# Tuning a nanobody against a MobA-like NTP transferase

The surface this nanobody covers has two parts: a largely hydrophobic helical face and a neighbouring pocket lined with aspartate-bearing loops. It belongs to a MobA-like NTP transferase domain-containing protein from Chloroflexota. All structures and outcomes here are computed, and none comes from an experiment.

Target sequence: MHCMILAGGTVGPDDPLYAYTQGRPKALIDMAGQTMLERVVAALQGSPHVEDIVVVGIPAETLADAGLSFARPIAALPDAGSMIANMLAGAAWLRHNRPGAEVILGCSADIPTITRQTVDEFVEACRPWDKGVYYNLVSRARLEARFPNSRRTYSRYRDVEAAGGDMVIARLDVLDNNRALIDSLTKARKQPWRIAALVGPRLLIKFLFHRVTITDIEHTAGRIIGAPVKVILDGPPELAMDADKPFQVDILRADIAHHHTTL

Starting nanobody: QVQLQESGGGLVQAGGSLRLSCAASRSFELVLGLNWYRQPPGMQRELVATIIIEGLILYADSVKGRFTISRDRARNTVYLQMNSLKPEDTGVYYCNALVLGLRRLQFQFYWGQGTQVTVSS

Here is the predicted structure of the unmutated complex.
Amino acid sequence: MHCMILAGGTVGPDDPLYAYTQGRPKALIDMAGQTMLERVVAALQGSPHVEDIVVVGIPAETLADAGLSFARPIAALPDAGSMIANMLAGAAWLRHNRPGAEVILGCSADIPTITRQTVDEFVEACRPWDKGVYYNLVSRARLEARFPNSRRTYSRYRDVEAAGGDMVIARLDVLDNNRALIDSLTKARKQPWRIAALVGPRLLIKFLFHRVTITDIEHTAGRIIGAPVKVILDGPPELAMDADKPFQVDILRADIAHHHTTL
Amino acid sequence: QVQLQESGGGLVQAGGSLRLSCAASRSFELVLGLNWYRQPPGMQRELVATIIIEGLILYADSVKGRFTISRDRARNTVYLQMNSLKPEDTGVYYCNALVLGLRRLQFQFYWGQGTQVTVSS
Repeated sequence: MHCMILAGGTVGPDDPLYAYTQGRPKALIDMAGQTMLERVVAALQGSPHVEDIVVVGIPAETLADAGLSFARPIAALPDAGSMIANMLAGAAWLRHNRPGAEVILGCSADIPTITRQTVDEFVEACRPWDKGVYYNLVSRARLEARFPNSRRTYSRYRDVEAAGGDMVIARLDVLDNNRALIDSLTKARKQPWRIAALVGPRLLIKFLFHRVTITDIEHTAGRIIGAPVKVILDGPPELAMDADKPFQVDILRADIAHHHTTL
Repeated sequence: QVQLQESGGGLVQAGGSLRLSCAASRSFELVLGLNWYRQPPGMQRELVATIIIEGLILYADSVKGRFTISRDRARNTVYLQMNSLKPEDTGVYYCNALVLGLRRLQFQFYWGQGTQVTVSS
């Protein structure tokens, strides 16, 4: 399947990460000798499940100027102004340039500890790839075992505490069939009650009492998007360890330095 | 990520009043509800009041008619007006936010650090 990497967003001088980026794209932060983007692309290109890759959020000339090294060529699209806009731009590029594509792999550029094995574990867990969307959750137990003292935020469900992973398998036609919903999400920051109304008060109240199950999430999401949704529990912990803060960058650099020299 | 900061706790005589406030930080996440919990000494944390959607307000039975939850949307702040306070209302009061993360479209709870309320007899 083809892959979309979401690598957009600006790190301004007031963001604590600015000391690490110094005005360059976040995906170009050094992770023990290679950029974060190079490590994510290497893990993806190492998998037999991954065909072409489109990186959305960094202009092609910016990547060329950075002198990055990839095992195979990648496509690059500039930042469209938001994560949702970048996702739509990547989907449009794939429909135009890869007209046979039906199912895509999506991830963020800020999960630099992933490996080919991480990618293969997630993709194989989603077989036979017949649902509209595959999300993943990583249990607190699995995440803390891999990354002690992660400071990751967890959601409490009825039967598990878990964090969301940054890798998704989705059908391209789900995006096409949900353009109105996607447009509503673009506006949701100003009118959050629209999204709350779609979810409904019953599920929201169940969250207050820690009674929400994974099945409740799958059913609610499936109803909203009009296609089957599957949540993979318990996904690879590397999917849920992103580089959003200086502390996280430091943990991930140390982990990569240890594992890439010994593994 | 949403950060929450409570204020307005303190010591008060039985029958008195306090007003707690909780400011939520701005983030890329959608704040769908703001809630108050409390933890009495030696007991488990319990829900006191919630605003989930405009017009959906819930109170614990023990505080109905005495406590009022309200929201200032412009300041992204929730208040708890506590009247006719009783010694049983003593505890640490926590602000809580129910949010939808737009990055992963995932529901999450964020907790404040808590503020102490002590009602003397």

Numbering runs sequentially along each chain, without an antibody scheme. Initially, the binder's CDR1 loop lies against target A188 to A196, CDR2 reaches target L204 and L208, and CDR3 spans target F207 and the pocket. Every mutation is in the binder, and each variant is built on and compared with the best design so far.

## R104→H

What happens when histidine replaces this CDR3 arginine?

Result: Predicted affinity is about unchanged, so the starting design stays. Salt bridges to target D166 and D242 give way to hydrogen bonds with target D166 and Y135, and a like-charge approach to target R152 disappears. These effects may cancel.

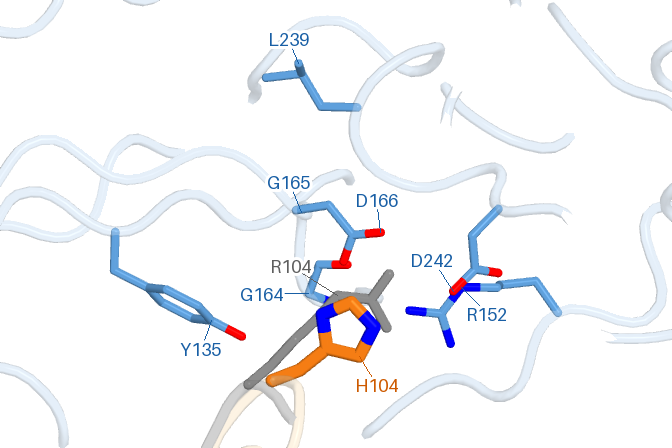
R104→H near target R152, D166 and D242, with the old side chain gray, the new one orange and target residues blue. The close-ups each come from a single predicted structure, whose polar contacts are dashed; the text follows the consensus of the predictions, so the two can differ.

## S27→D, L30→Y, I52→L, L58→K

How do these CDR1 and CDR2 mutations fare together?

Result: The variant ranks about the same and is set aside. Y30 hydrogen-bonds to the target L185 backbone but gives up target R189 and P192. L52 trades target L208 for P201 and I205, K58 also meets that isoleucine, and D27 makes no lasting contact.

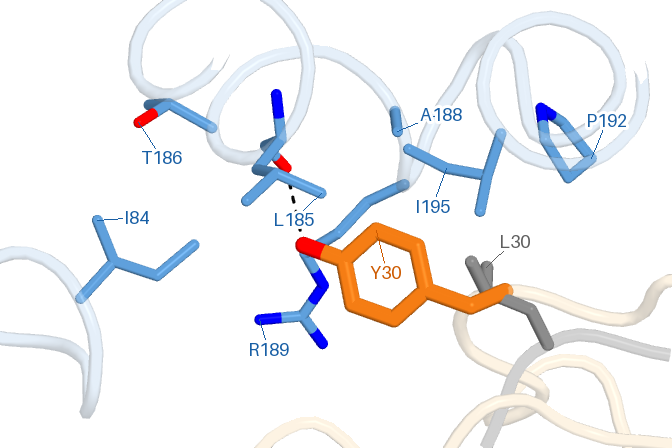
L30→Y beside target L185, A188 and I195.

## R104→S, L105→V

What follows from shortening two adjacent CDR3 side chains?

Result: The predicted loss is large, and the variant cannot be placed reliably. Serine probably cannot reach the target aspartates as arginine and histidine do, although valine may share the blame.

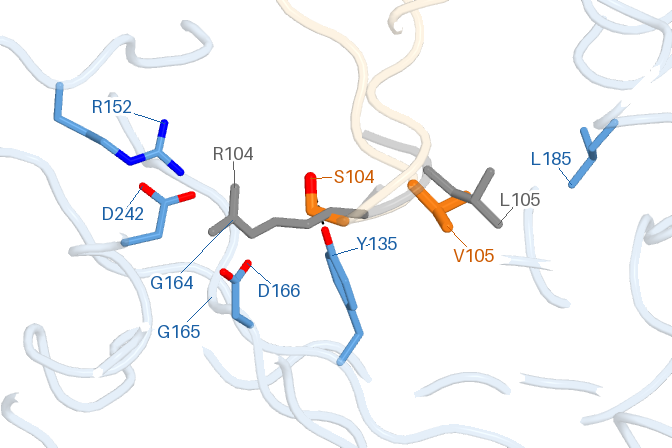
R104→S and L105→V with target Y135, D166 and D242.

## F107→Y

Does a hydroxyl on this CDR3 ring matter?

Result: The ranking hardly moves, and F107 stays. Tyrosine hydrogen-bonds to the target R156 backbone but leaves target V199 and L204, apparently an even trade of hydrophobic for polar contact.

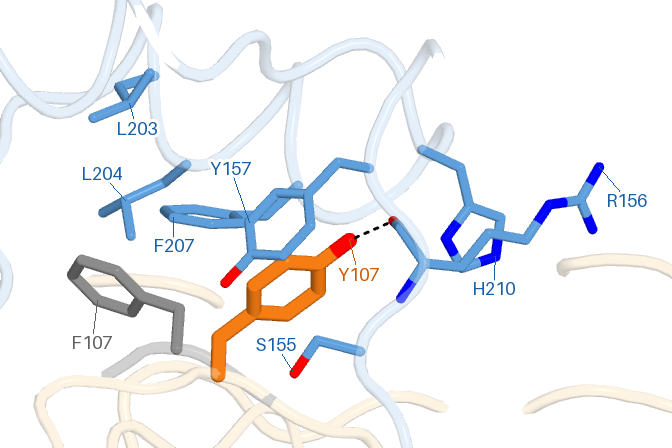
F107→Y among target S155, R156, L204 and F207.

## R103→K, L105→F

What do lysine and phenylalanine do in the middle of CDR3?

Result: The pair is expected to enhance affinity and is carried forward. K103 retains the salt bridges to target D110, D166, D242 and D244, despite nearby target K26. Where L105 only grazes the target, F105 rests against target L185. That packing may explain the gain, but neither mutation is tested alone.

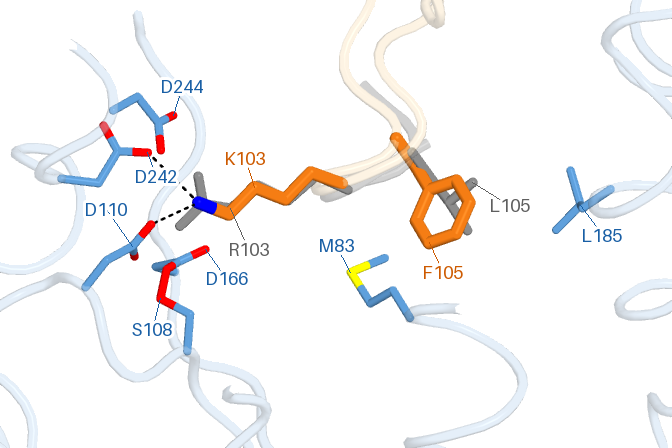
R103→K and L105→F with target D110, D166, L185, D242 and D244.

## K103→L

How does leucine compare with lysine at this CDR3 position?

Result: Predicted affinity decreases sharply, with no dependable binding pose. Leucine cannot form lysine's salt bridges, which suggests that the target's clustered aspartates need a positive partner here.

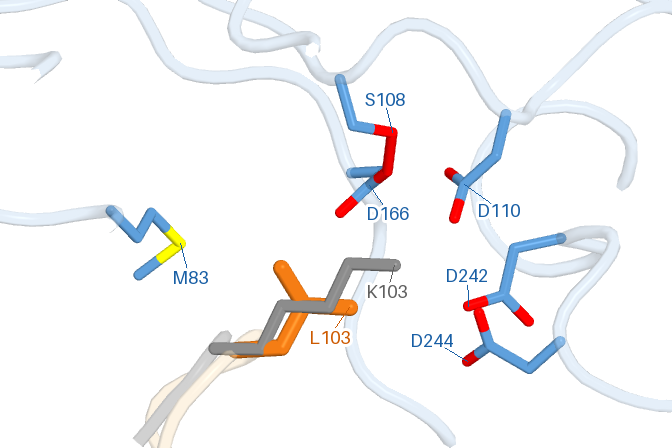
K103→L, overlaid on the earlier pose, amid target D110, D166, D242 and D244.

## F28→L, V31→T, I53→L, L58→W

What comes of reshaping these hydrophobic CDR1 and CDR2 residues?

Result: The variant ranks lower and is dropped. L28 loses phenylalanine's contact with target R189, and W58 shifts from target I205 to F209. T31 and L53 contact much what their predecessors do, so the other two are likelier causes, though neither is isolated.

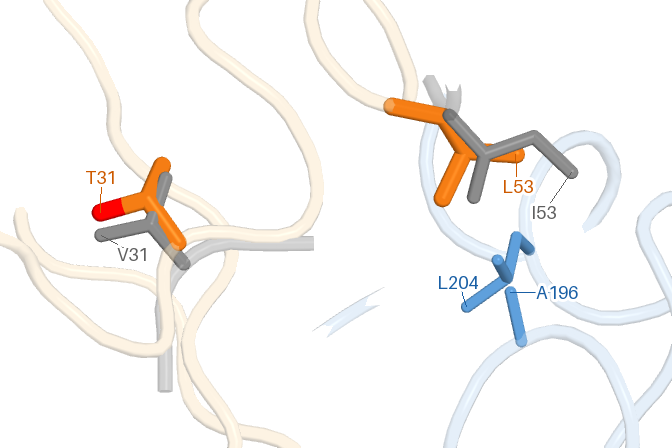
I53→L and V31→T with target A196 and L204.

## F107→L

What if this CDR3 ring becomes a branched aliphatic side chain?

Result: The variant is predicted to bind better, and L107 is kept. It loses target V199 but preserves packing against target L204 and F207 and the backbone hydrogen bond to target S155. Leucine may fit more comfortably, though its own contacts do not explain the gain.

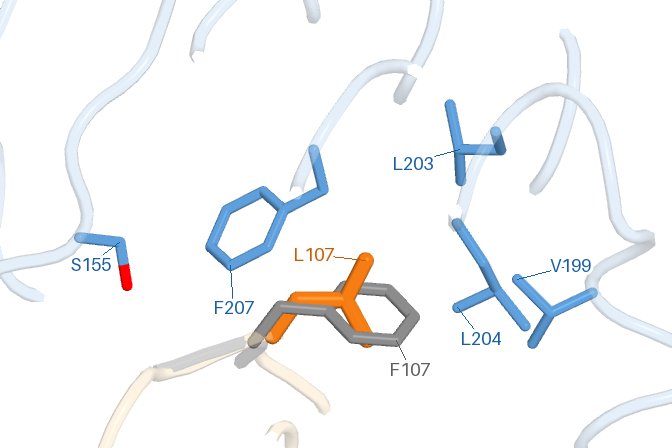
F107→L beside target V199, L204 and F207.

## L30→E, R104→Y

How does an acid in CDR1 combine with tyrosine in CDR3?

Result: Together they are expected to reduce affinity greatly. E30 gains a salt bridge to target R189 but abandons target A188 and I195. Y104 touches target D166 without arginine's salt bridges to that residue and target D242. Either exchange could be costly.

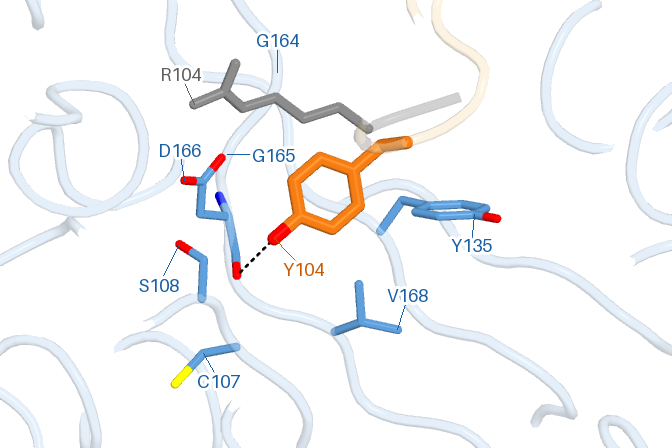
R104→Y near target Y135, G164 and D166.

## F109→Q

What is the effect of a polar amide late in CDR3?

Result: Predicted affinity increases, and Q109 joins the design. Glutamine still lies against target F207 and hydrogen-bonds to target H210, which the ring can only lean on. It releases target L208, which binder N35 and L98 now contact. A polar partner plausibly suits the histidine better.

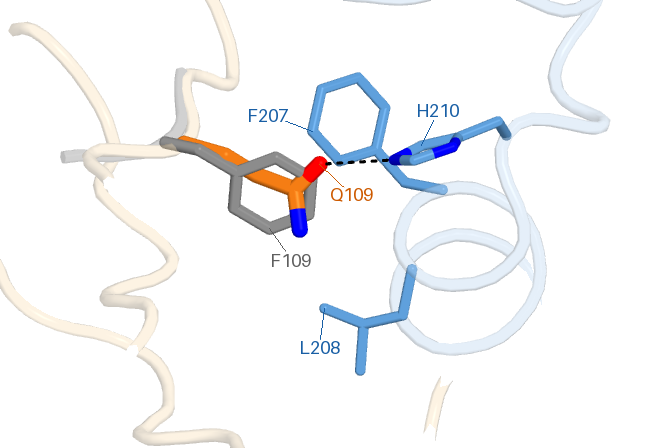
F109→Q with target F207, L208 and H210.

## L58→Q, L98→Y, K103→T, Q108→D

How does this set across CDR2 and CDR3 compare?

Result: It ranks far lower and yields no trustworthy pose. Removing the charge at 103 is the likeliest cause, given K103→L. The other mutations may also disturb packing around target I205, F207 and T153.

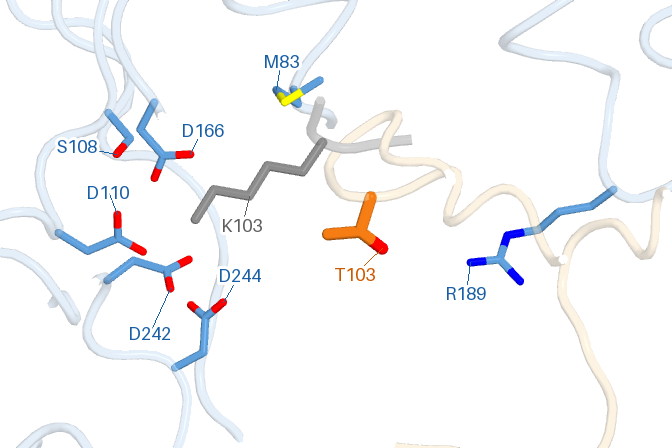
K103→T, overlaid on the earlier pose, near target D110, D166, D242 and D244.

## L30→G, I52→L, L100→F, R104→H

What happens when all three CDRs change at once?

Result: There is a predicted gain, and all four mutations are kept. G30 sheds most of leucine's packing, while F100 covers target L185 and I195, the latter only brushed by L100. L52 moves from target L208 to I205, and H104 hydrogen-bonds to target D166 and D242. F100 is a plausible contributor, since L52 and H104 appear earlier in neutral variants, but its share is unknown.

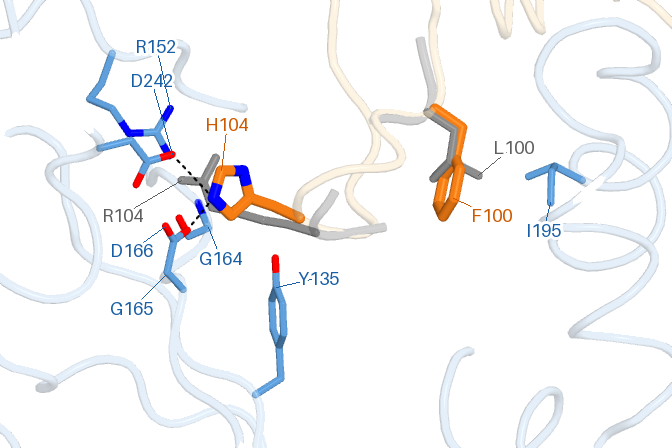
R104→H and L100→F with target Y135, D166, I195 and D242.

## E29→D, G30→L, E54→D, L107→M

What do shorter acids in CDR1 and CDR2, a restored leucine and a CDR3 methionine do?

Result: Predicted affinity holds level, and the best design so far stands. D29 keeps the salt bridge to target R189, L30 regains target A188 and P192, and D54 has no stable partner. M107 exchanges target L204 for L203.

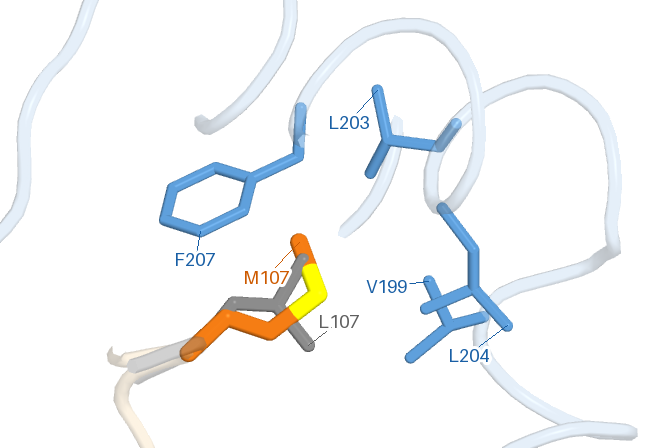
L107→M among target L203, L204 and F207.

## N35→R, L58→W, N96→D, F105→K

How do new charges in CDR1 and CDR3 fare alongside a CDR2 tryptophan?

Result: The variant is predicted to bind far worse, and its placement is uncertain. Beforehand, N35 and N96 lie by target L208, L58 meets target I205, and F105 covers target M83, I84 and L185. Burying charges against such nonpolar surfaces is probably expensive.

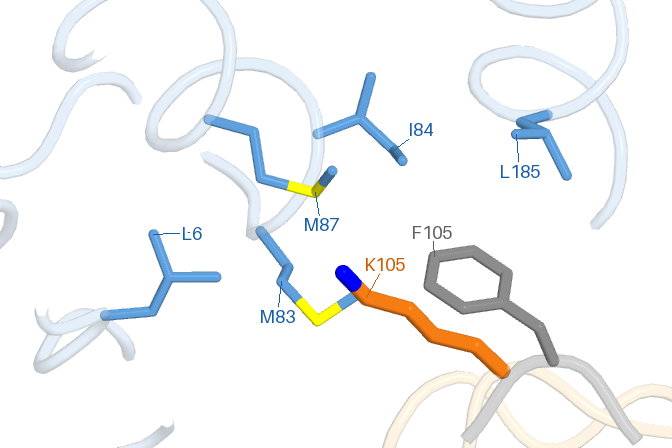
F105→K, overlaid on the earlier pose, beside target M83, I84 and L185.

## H104→Y, F105→L

What if one CDR3 residue grows while its neighbour shrinks?

Result: This brings a predicted loss, and neither mutation is kept. Y104 preserves the hydrogen bonds to target D166 and D242, whereas L105 holds target L185 but loses M83 and I84. The lost packing may be responsible, though tyrosine cannot be cleared.

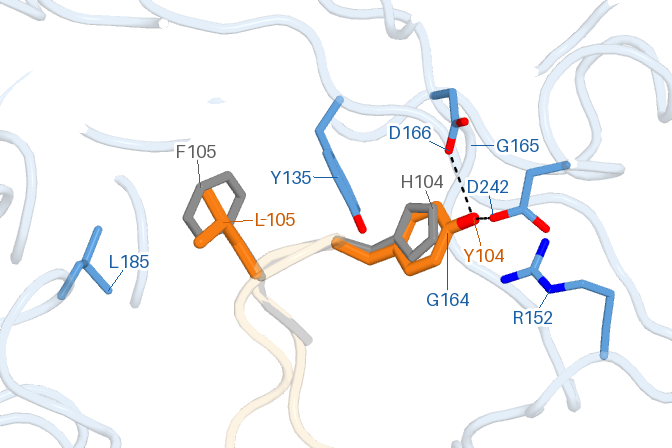
H104→Y and F105→L with target R152, D166, L185 and D242.

## E54→L, F100→K

What follows from removing a CDR2 charge and adding one in CDR3?

Result: Predicted affinity decreases steeply, leaving no credible pose. E54 scarcely reaches the target, so the likelier problem is lysine replacing the ring against target L185 and I195.

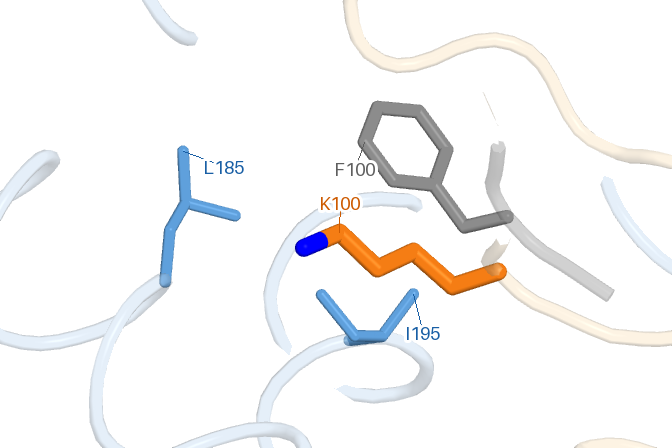
F100→K beside target L185 and I195.

## The final design and what the predictions favor

The best design overall carries L30→G, I52→L, L100→F, R103→K, R104→H, L105→F, F107→L and F109→Q. It ranks far higher than the start, with a confidently modelled interface.

Final nanobody: QVQLQESGGGLVQAGGSLRLSCAASRSFEGVLGLNWYRQPPGMQRELVATILIEGLILYADSVKGRFTISRDRARNTVYLQMNSLKPEDTGVYYCNALVFGLKHFQLQQYWGQGTQVTVSS

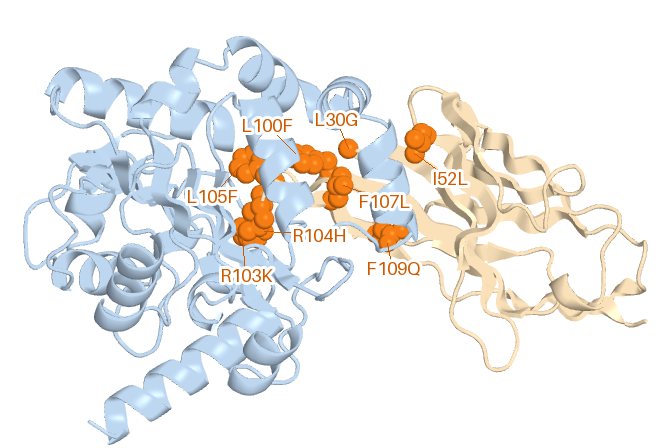
The final complex, with the target pale blue, the binder pale orange and side chains that differ from the start as orange spheres.

In the pocket, the predictions favor a positive side chain at binder 103, facing target D110, D242 and D244. At binder 104, histidine or arginine can engage target D166 and D242.

On the helical face, they favor hydrophobic cover: F100 on target L185 and I195, F105 on target M83 and I84, and L52 and L98 around target L204. Support for these comes from contacts and combined mutations. Single mutations favor leucine over phenylalanine at binder 107, and glutamine at binder 109 beside target H210.

The predictions argue against a neutral residue at binder 103 and, less directly, against serine or tyrosine at 104 and charges facing the hydrophobic surface from 35, 100 or 105.